Designing a minibinder for an M48 family metallopeptidase

The target is an M48 family metallopeptidase from Candidatus Saccharibacteria.

Target sequence: MIQTTTKPSSVKIVGTQILAEINKAESVESAANQQLIRSKILVALRKEAKSYLPRRLSFLAEEHGFSFARSKITHSSSRWGSCSSSGTISLNIGMMNLPFELIDYVIIHELCHTRHMNHSTKFWDEVAKFDPHYKIHRNELKKYSPYI

Starting binder: MKSRKKLTMEELIEAAEKLLKFMRANADNPEIAELLPAAEEIYEIHKESGDVREFRRFLQRLIMLLWAVVPREGYKFIEYFRQYFFRSDSEESR

In silico complex, binder last:
């Protein structure tokens, strides 16, 4: 959401809404204002992701009896998440734009990799224990891009 | 495969009012107190506009922000609220 003002330009973010006040002498389309808006969005999303995703990961891990070594927040154009052989779970900042069920699907998927590194039948049986609707969620996730 | 049930405008308003009531009751938490004025302002904007899609996205983000700042004892309320209002048809109970 963008509004004009006689005051210096500013940007505020609450939830998915972006409240920007652009000085009348400046254009919203100017390269400087577009870069300001983008940089503020990325900073806010990274802050929110670092607050939410590790806590959600820990909650689901505890609820379902998983252990992992640590978590990282990433920003990748190609992956929603990953799990290393050492148990580091990486979660993409872009997950903050997903519906709740898809966020939980990605987290459960990576937690299951702590027990099954390959996408075998055993892996998917494990996923199904904790996300019985995983086939729907996997298909729906295709509609989204992890890159912001 | 079943698609997710979409919340109606009435259900979104009900959900938002319950979340704002929760936030007002917990405004002694400085992080909740900081969020509350903007959350109320954006709620009124979406209520007036009737844009269901943007309202649902606002509500989801508000839940995520609250999850990040409530103590562990509050997780059950936020999780119950999320499941009640954001459950798909295939997972539904009445």
């Amino acid at each position: 959401m963008i509004q004009t003002t006689t005051k210096p330009s500013s940007v505020k973010i609450v939830g998915t809404q972006i409240l920007a006040e652009i000085n009348k002498a400046e254009s919203v389309e100017s390269a400087a204002n577009q870069q300001l808006i983008r940089s503020k969005i990325l900073v806010a999303l990274r802050k929110e992701a670092k607050s939410y995703l590790p806590r959600r990961l820990s909650f689901l891990a505890e609820e379902h009896g998983f252990s992992f070594a640590r978590s990282k927040i990433t920003h990748s154009s190609s992956r929603w998440g990953s799990c290393s052989s050492s148990g580091t779970i990486s979660l993409n900042i872009g997950m903050m734009n997903l519906p709740f069920e898809l966020i939980d699907y990605v987290i459960i998927h990576e937690l299951c990799h702590t027990r099954h590194m390959n996408h075998s039948t055993k892996f998917w049986d494990e996923v199904a224990k904790f996300d019985p609707h995983y086939k729907i969620h996997r298909n729906e996730l295709k509609k989204y891009s992890p890159y912001i | 495969m079943k698609s997710r049930k979409k919340l109606t405008m009435e259900e979104l308003i009900e959900a938002a009012e319950k979340l704002l009531k929760f936030m007002r009751a917990n405004a002694d938490n400085p992080e909740i107190a900081e969020l509350l004025p903007a959350a109320e302002e954006i709620y009124e904007i979406h209520k007036e506009s009737g844009d269901v899609r943007e309202f649902r996205r606002f509500l989801q983000r508000l839940i995520m922000l609250l999850w990040a700042v409530v103590p562990r004892e509050g997780y059950k309320f936020i999780e119950y609220f999320r499941q009640y209002f954001f459950r798909s048809d295939s997972e539904e109970s009445r």

Every structure and binding outcome described here is predicted by computation, and none has been measured.

1. The first substitution in the binder, Ala68Phe, is expected to reduce affinity. Ala68, on helix 3, rests against the target's Ser51 and makes a backbone hydrogen bond with its Arg55. With phenylalanine there, the binder can no longer be placed reliably, which suggests that the ring has too little room. The starting sequence remains the working design.

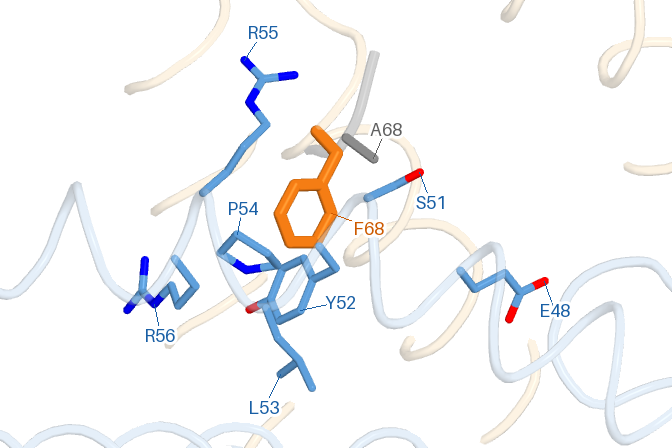
Ala68Phe overlaid on the earlier pose near target Ser51 and Arg55, with the old side chain gray, the new one orange and target residues blue. Dashes in these pictures mark polar contacts in a single prediction; the text counts only contacts that most of the models share.

2. Gln60Glu, Trp67Asp and Arg82Val together lower the predicted affinity and are dropped. On helix 3, Gln60 contacts target Leu98, Pro99 and Phe100, while Trp67 lies across target Tyr52, Arg56 and Phe59. On helix 4, Arg82 forms a salt bridge with target Asp104. The variant has no dependable binding mode. Losing the broad tryptophan ring is a plausible cause, but the three effects cannot be separated.

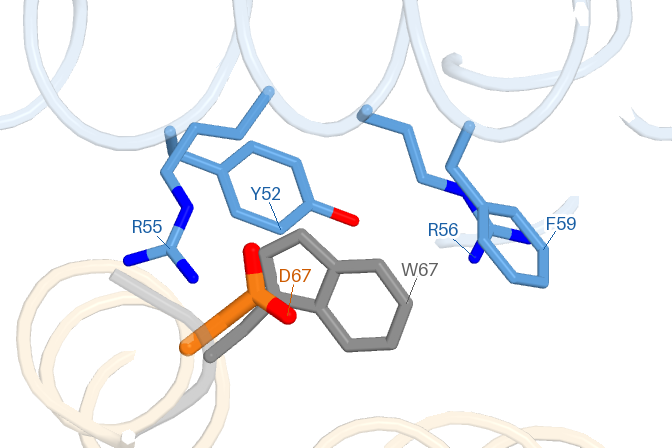
Trp67Asp superposed on the earlier pose, beside target Tyr52, Arg55, Arg56 and Phe59.

3. Leu35Lys, on helix 2, is expected to enhance affinity and enters the working design. The leucine has no lasting contact with the target, and the lysine only grazes target Ile13 and Val14. Elsewhere, binder Phe58 meets target Gln17, and binder Leu65 leaves target Glu48. These small changes do not clearly explain the gain.

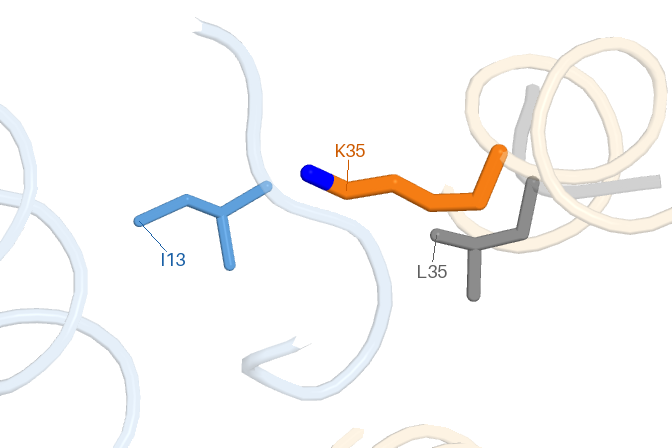
Leu35Lys, with target Ile13 nearby.

4. With Ser3Glu, predicted affinity is essentially unchanged. Neither side chain engages the target from this part of the binder's N-terminal loop, so the added charge appears to have no partner. Ser3 stays.

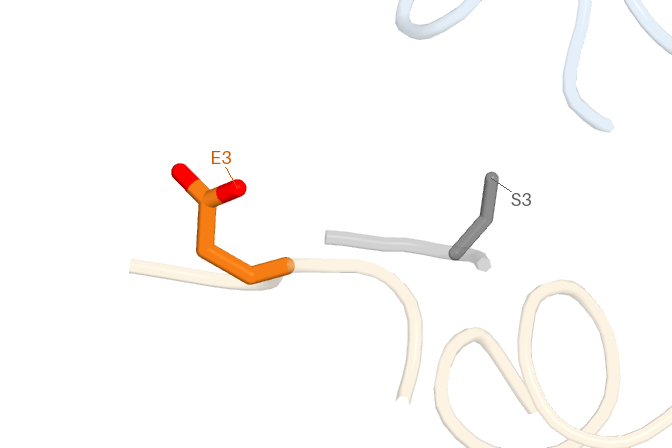
Ser3Glu, with the old binder overlaid on the new pose and no target residue near enough to draw.

5. Ile42Arg leaves the expected affinity about where it was and is not adopted. Ile42, on helix 2, leans against target Val14 and Gln17, whereas the arginine finds no regular partner. The binder repositions, and its Ala38, Ile45 and Phe58 lose their contacts with the target's N-terminal region. Since this costs little, that edge of the interface probably contributes little.

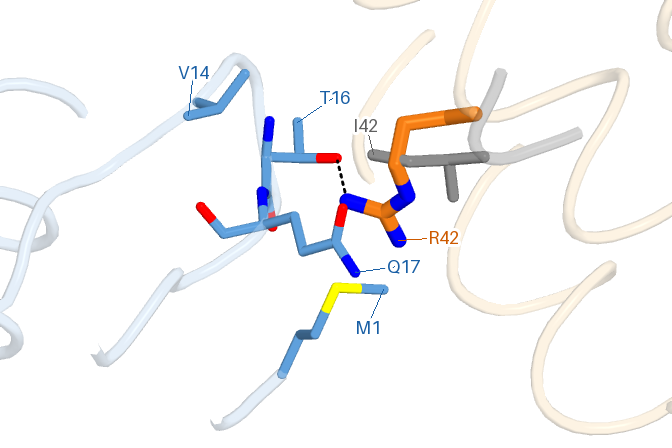
Ile42Arg near target Met1, Val14, Thr16 and Gln17.

6. This step pairs Gln60His with Arg82His and is predicted to enhance affinity. His60 keeps the glutamine's contact with target Phe100 but gives up Pro99 and the hydrogen bond to the Leu98 backbone. Arg82 sits close to target Arg56, positive against positive; His82 instead nestles against that arginine, still touches Phe100 and hydrogen-bonds to target Tyr52. The binder also resettles, with helix 4 gaining contacts at target Phe59, Phe100 and Asp104 as helix 2 loses some of its own. Relief of charge repulsion is a reasonable explanation, although neither substitution is tested alone. Both are carried forward.

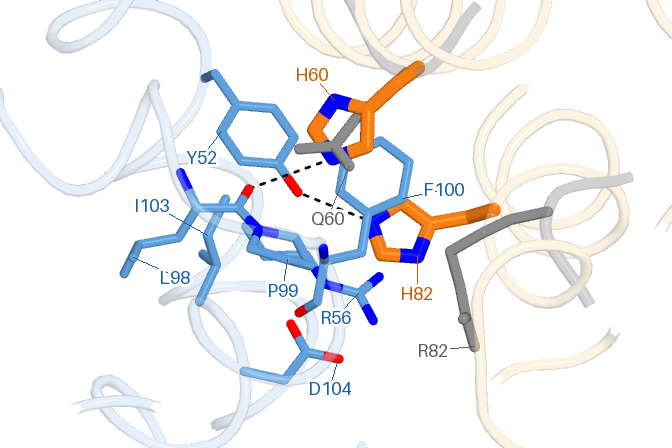
Arg82His and Gln60His among target residues including Tyr52, Arg56, Leu98 and Phe100.

7. Glu79Leu is expected to reduce affinity sharply. From helix 4, Glu79 forms a salt bridge with target Arg56 and lies against target Phe59. Leucine could in principle suit the aromatic ring, but it cannot pair with the arginine, and no convincing complex emerges. The negative charge seems important here, and the working design keeps it.

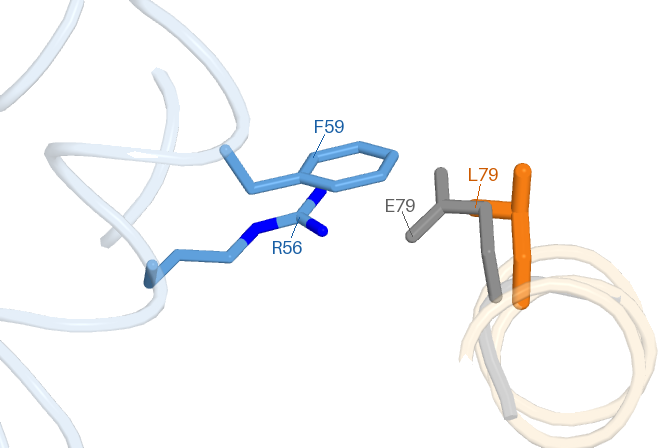
Glu79Leu beside target Arg56 and Phe59.

8. Predicted affinity rises with Ala68Gly, which joins the working design. Removing the methyl group ends the contact with target Ser51, while the backbone hydrogen bond to target Arg55 survives. Glycine usually costs a helix some stability, but taken with the phenylalanine in step 1, the result suggests that helix 3 passes very close to the target here and benefits from less bulk.

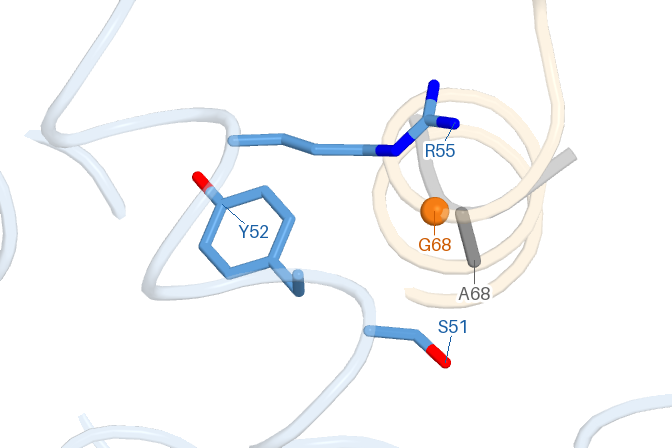
Ala68Gly opposite target Ser51, Tyr52 and Arg55.

9. His82Tyr brings a large fall in predicted affinity and is set aside. The tyrosine still touches target Phe100 and finds a hydrogen bond to Asp104, but it loses the histidine's hydrogen bond to Tyr52 and its contact with Arg56. Along helix 4, the salt bridge from Lys76 to target Glu63 also goes, as do the contacts of Phe85 with target Phe100 and Phe86 with target Glu101, although Tyr75 gains target Arg55. The larger ring probably disturbs how the helix is seated.

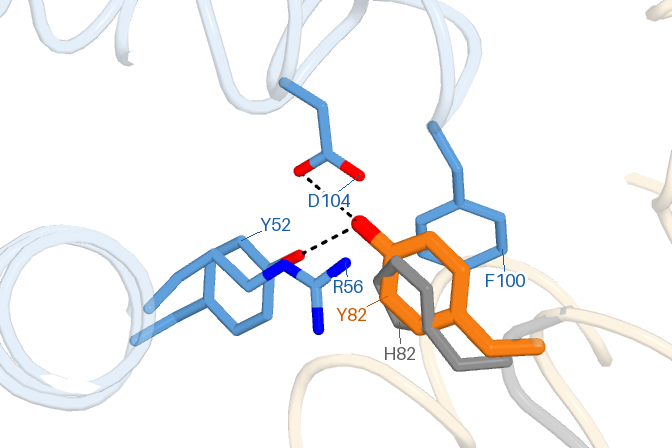
His82Tyr with target Tyr52, Arg56, Phe100 and Asp104.

10. Lys35Gly, His60Tyr and Arg87Thr, made together, are expected to reduce affinity. Gly35 removes a positive charge near target Lys47, which now pairs with binder Glu34. Tyr60 keeps target Phe100 and adds Pro99 and a hydrogen bond to the Leu98 backbone. Against these apparent gains, Thr87, in the loop after helix 4, merely brushes target Glu101, where the arginine made salt bridges to both Glu101 and Glu140. Binder Lys76 also parts from target Glu63. The lost charge pairs may tip the balance, but no single substitution can be blamed, and none is kept.

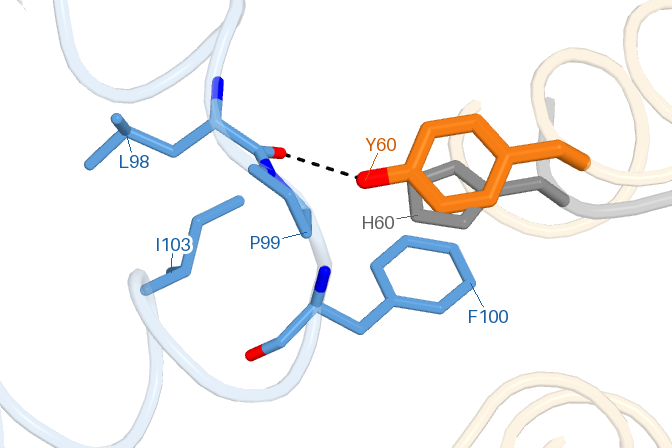
His60Tyr next to target Leu98, Pro99, Phe100 and Ile103.

11. Ile63Val, on helix 3, weakens predicted binding, so the isoleucine stays. Both side chains reach target Phe100, but valine is a carbon smaller and may cover the ring less fully. The salt bridge between binder Lys76 and target Glu63 is again absent.

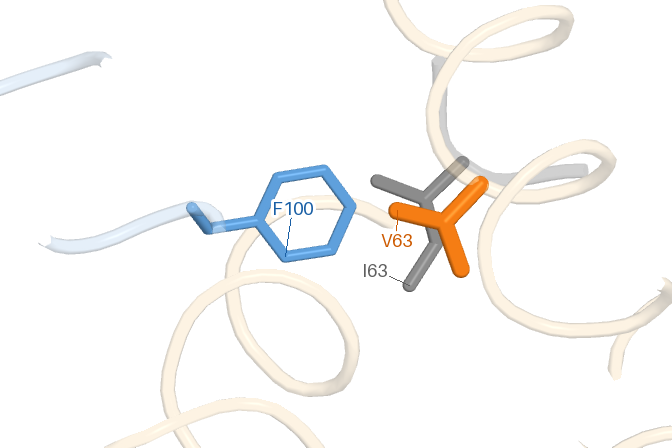
Ile63Val facing target Phe100.

12. Phe85Gln makes no appreciable difference to expected affinity, and Phe85 is retained. The glutamine loses the phenylalanine's contact with target Phe100, and the binder moves: its Tyr75 trades target Phe59 for Arg55, its Phe86 leaves target Asp104, and its Lys76 leaves target Glu63. The ring at position 85 thus looks dispensable, and losing the Lys76 salt bridge is unlikely by itself to explain the earlier declines.

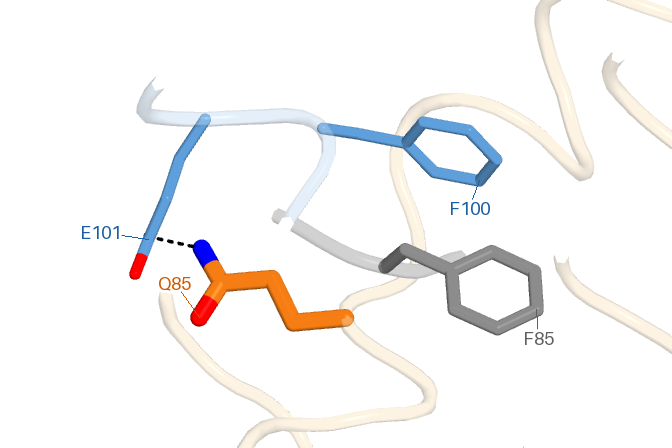
Phe85Gln near target Phe100 and Glu101.

13. For Glu41Asp, the modelled affinity holds steady. Neither acid makes a persistent contact with the target from this helix 2 position, so shortening the side chain presumably has little to disrupt. The working design is unchanged.

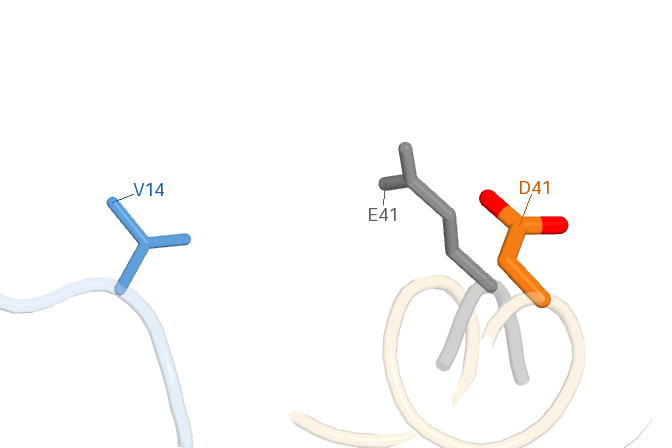
Glu41Asp, shown with target Val14.

14. Met64Tyr is expected to reduce affinity greatly and is discarded. Met64, on helix 3, fits among target Tyr52, Met96 and Phe100. Tyrosine touches these and also Glu48 and Ile103, but binder Phe86 loses target Asp104, and binder Arg87 loses its backbone hydrogen bond to target Glu101. A rigid ring with a polar tip may fit this largely hydrophobic site poorly, even though it touches more residues.

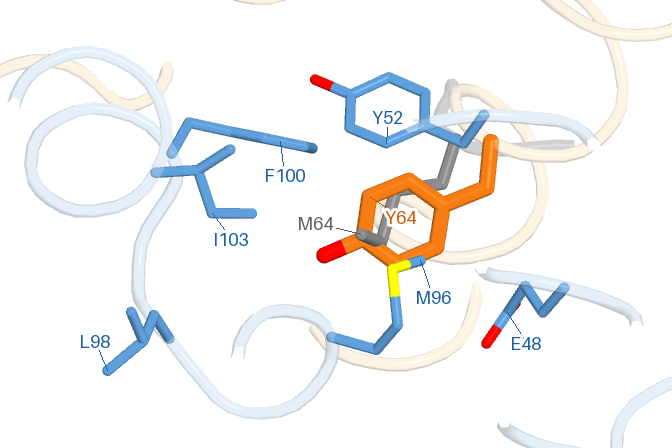
Met64Tyr amid target residues including Glu48, Tyr52, Met96, Phe100 and Ile103.

15. The combination of Arg4Tyr, Glu79Asp and Phe86Gln is expected to enhance affinity, and all three pass into the working design. In the N-terminal loop, Tyr4 gives up the arginine's salt bridges to target Glu101 and Glu140 and only skims Pro99. Asp79 preserves the salt bridge to target Arg56 and the contact with Phe59 on a shorter side chain. Gln86 stays against target Phe100 and Glu101 and turns a simple contact with Asp104 into a hydrogen bond. Binder His82 now lies against target Tyr52, while backbone hydrogen bonds from binder Gly68, Val70 and Arg87 are lost. A better polar match along helix 4 may outweigh the losses, though the credit cannot be divided.

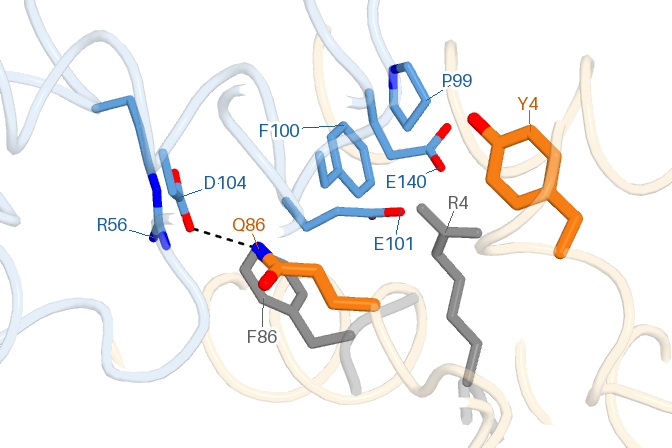
Phe86Gln and Arg4Tyr with target residues including Pro99, Phe100, Glu101, Asp104 and Glu140.

16. Lys2Glu with Met64Ile is predicted to leave affinity much the same, and neither is taken forward. Lys2, in the N-terminal loop, has only a glancing contact with target Glu140, which the glutamate lacks. Ile64 meets target Tyr52, Met96 and Phe100 just as methionine does, suggesting that this site accepts another aliphatic side chain of similar size.

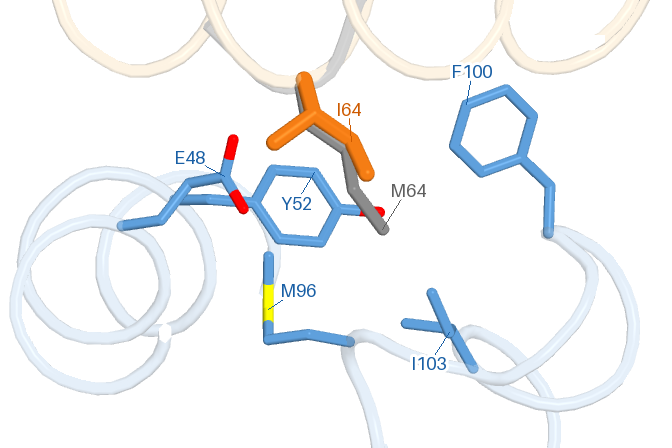
Met64Ile among target Glu48, Tyr52, Met96, Phe100 and Ile103.

The best design overall is the one from step 15, carrying Arg4Tyr, Leu35Lys, Gln60His, Ala68Gly, Glu79Asp, Arg82His and Phe86Gln. It is expected to bind far better than the starting design, and its interface is predicted with confidence.

Final binder: MKSYKKLTMEELIEAAEKLLKFMRANADNPEIAEKLPAAEEIYEIHKESGDVREFRRFLHRLIMLLWGVVPREGYKFIDYFHQYFQRSDSEESR

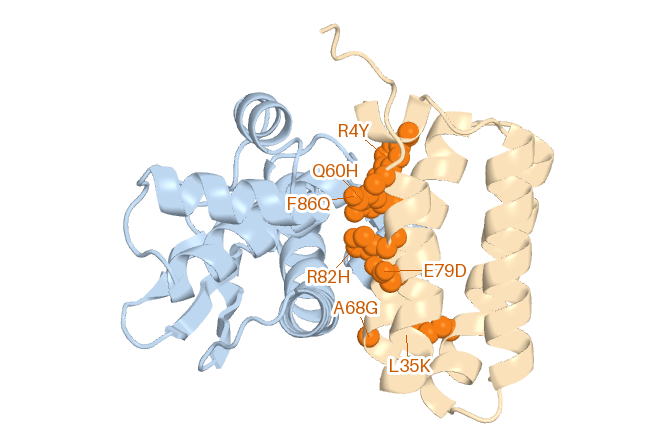
The whole final complex, with the target pale blue, the binder pale orange and side chains that differ from the start as orange spheres.

The predictions favor a binder that lays helices 3 and 4 over the target's Tyr52, Phe59, Met96 and Phe100 and complements the surrounding charges. On helix 3, that means isoleucine rather than valine at 63, methionine or a similar aliphatic residue at 64, and minimal bulk at 68. Trp67 supplies a broad aromatic surface, though it is never tested alone. Binder His60 adds a hydrogen bond to the target's Leu98 backbone, and binder Arg61 pairs with target Glu48.

On helix 4, the favored arrangement surrounds target Arg56 with an acid at 79 and a compact histidine at 82, while Gln86 hydrogen-bonds to target Asp104. Binder Arg72 and Lys76 pair with target Glu62 and Glu63, respectively. Binder positions 3, 41, 42 and 85 tolerate the substitutions tried. The predictions argue most strongly against tyrosine at 64 or 82 and against exchanging the acid at 79 for a hydrophobic residue, and they also disfavor a large ring at 68.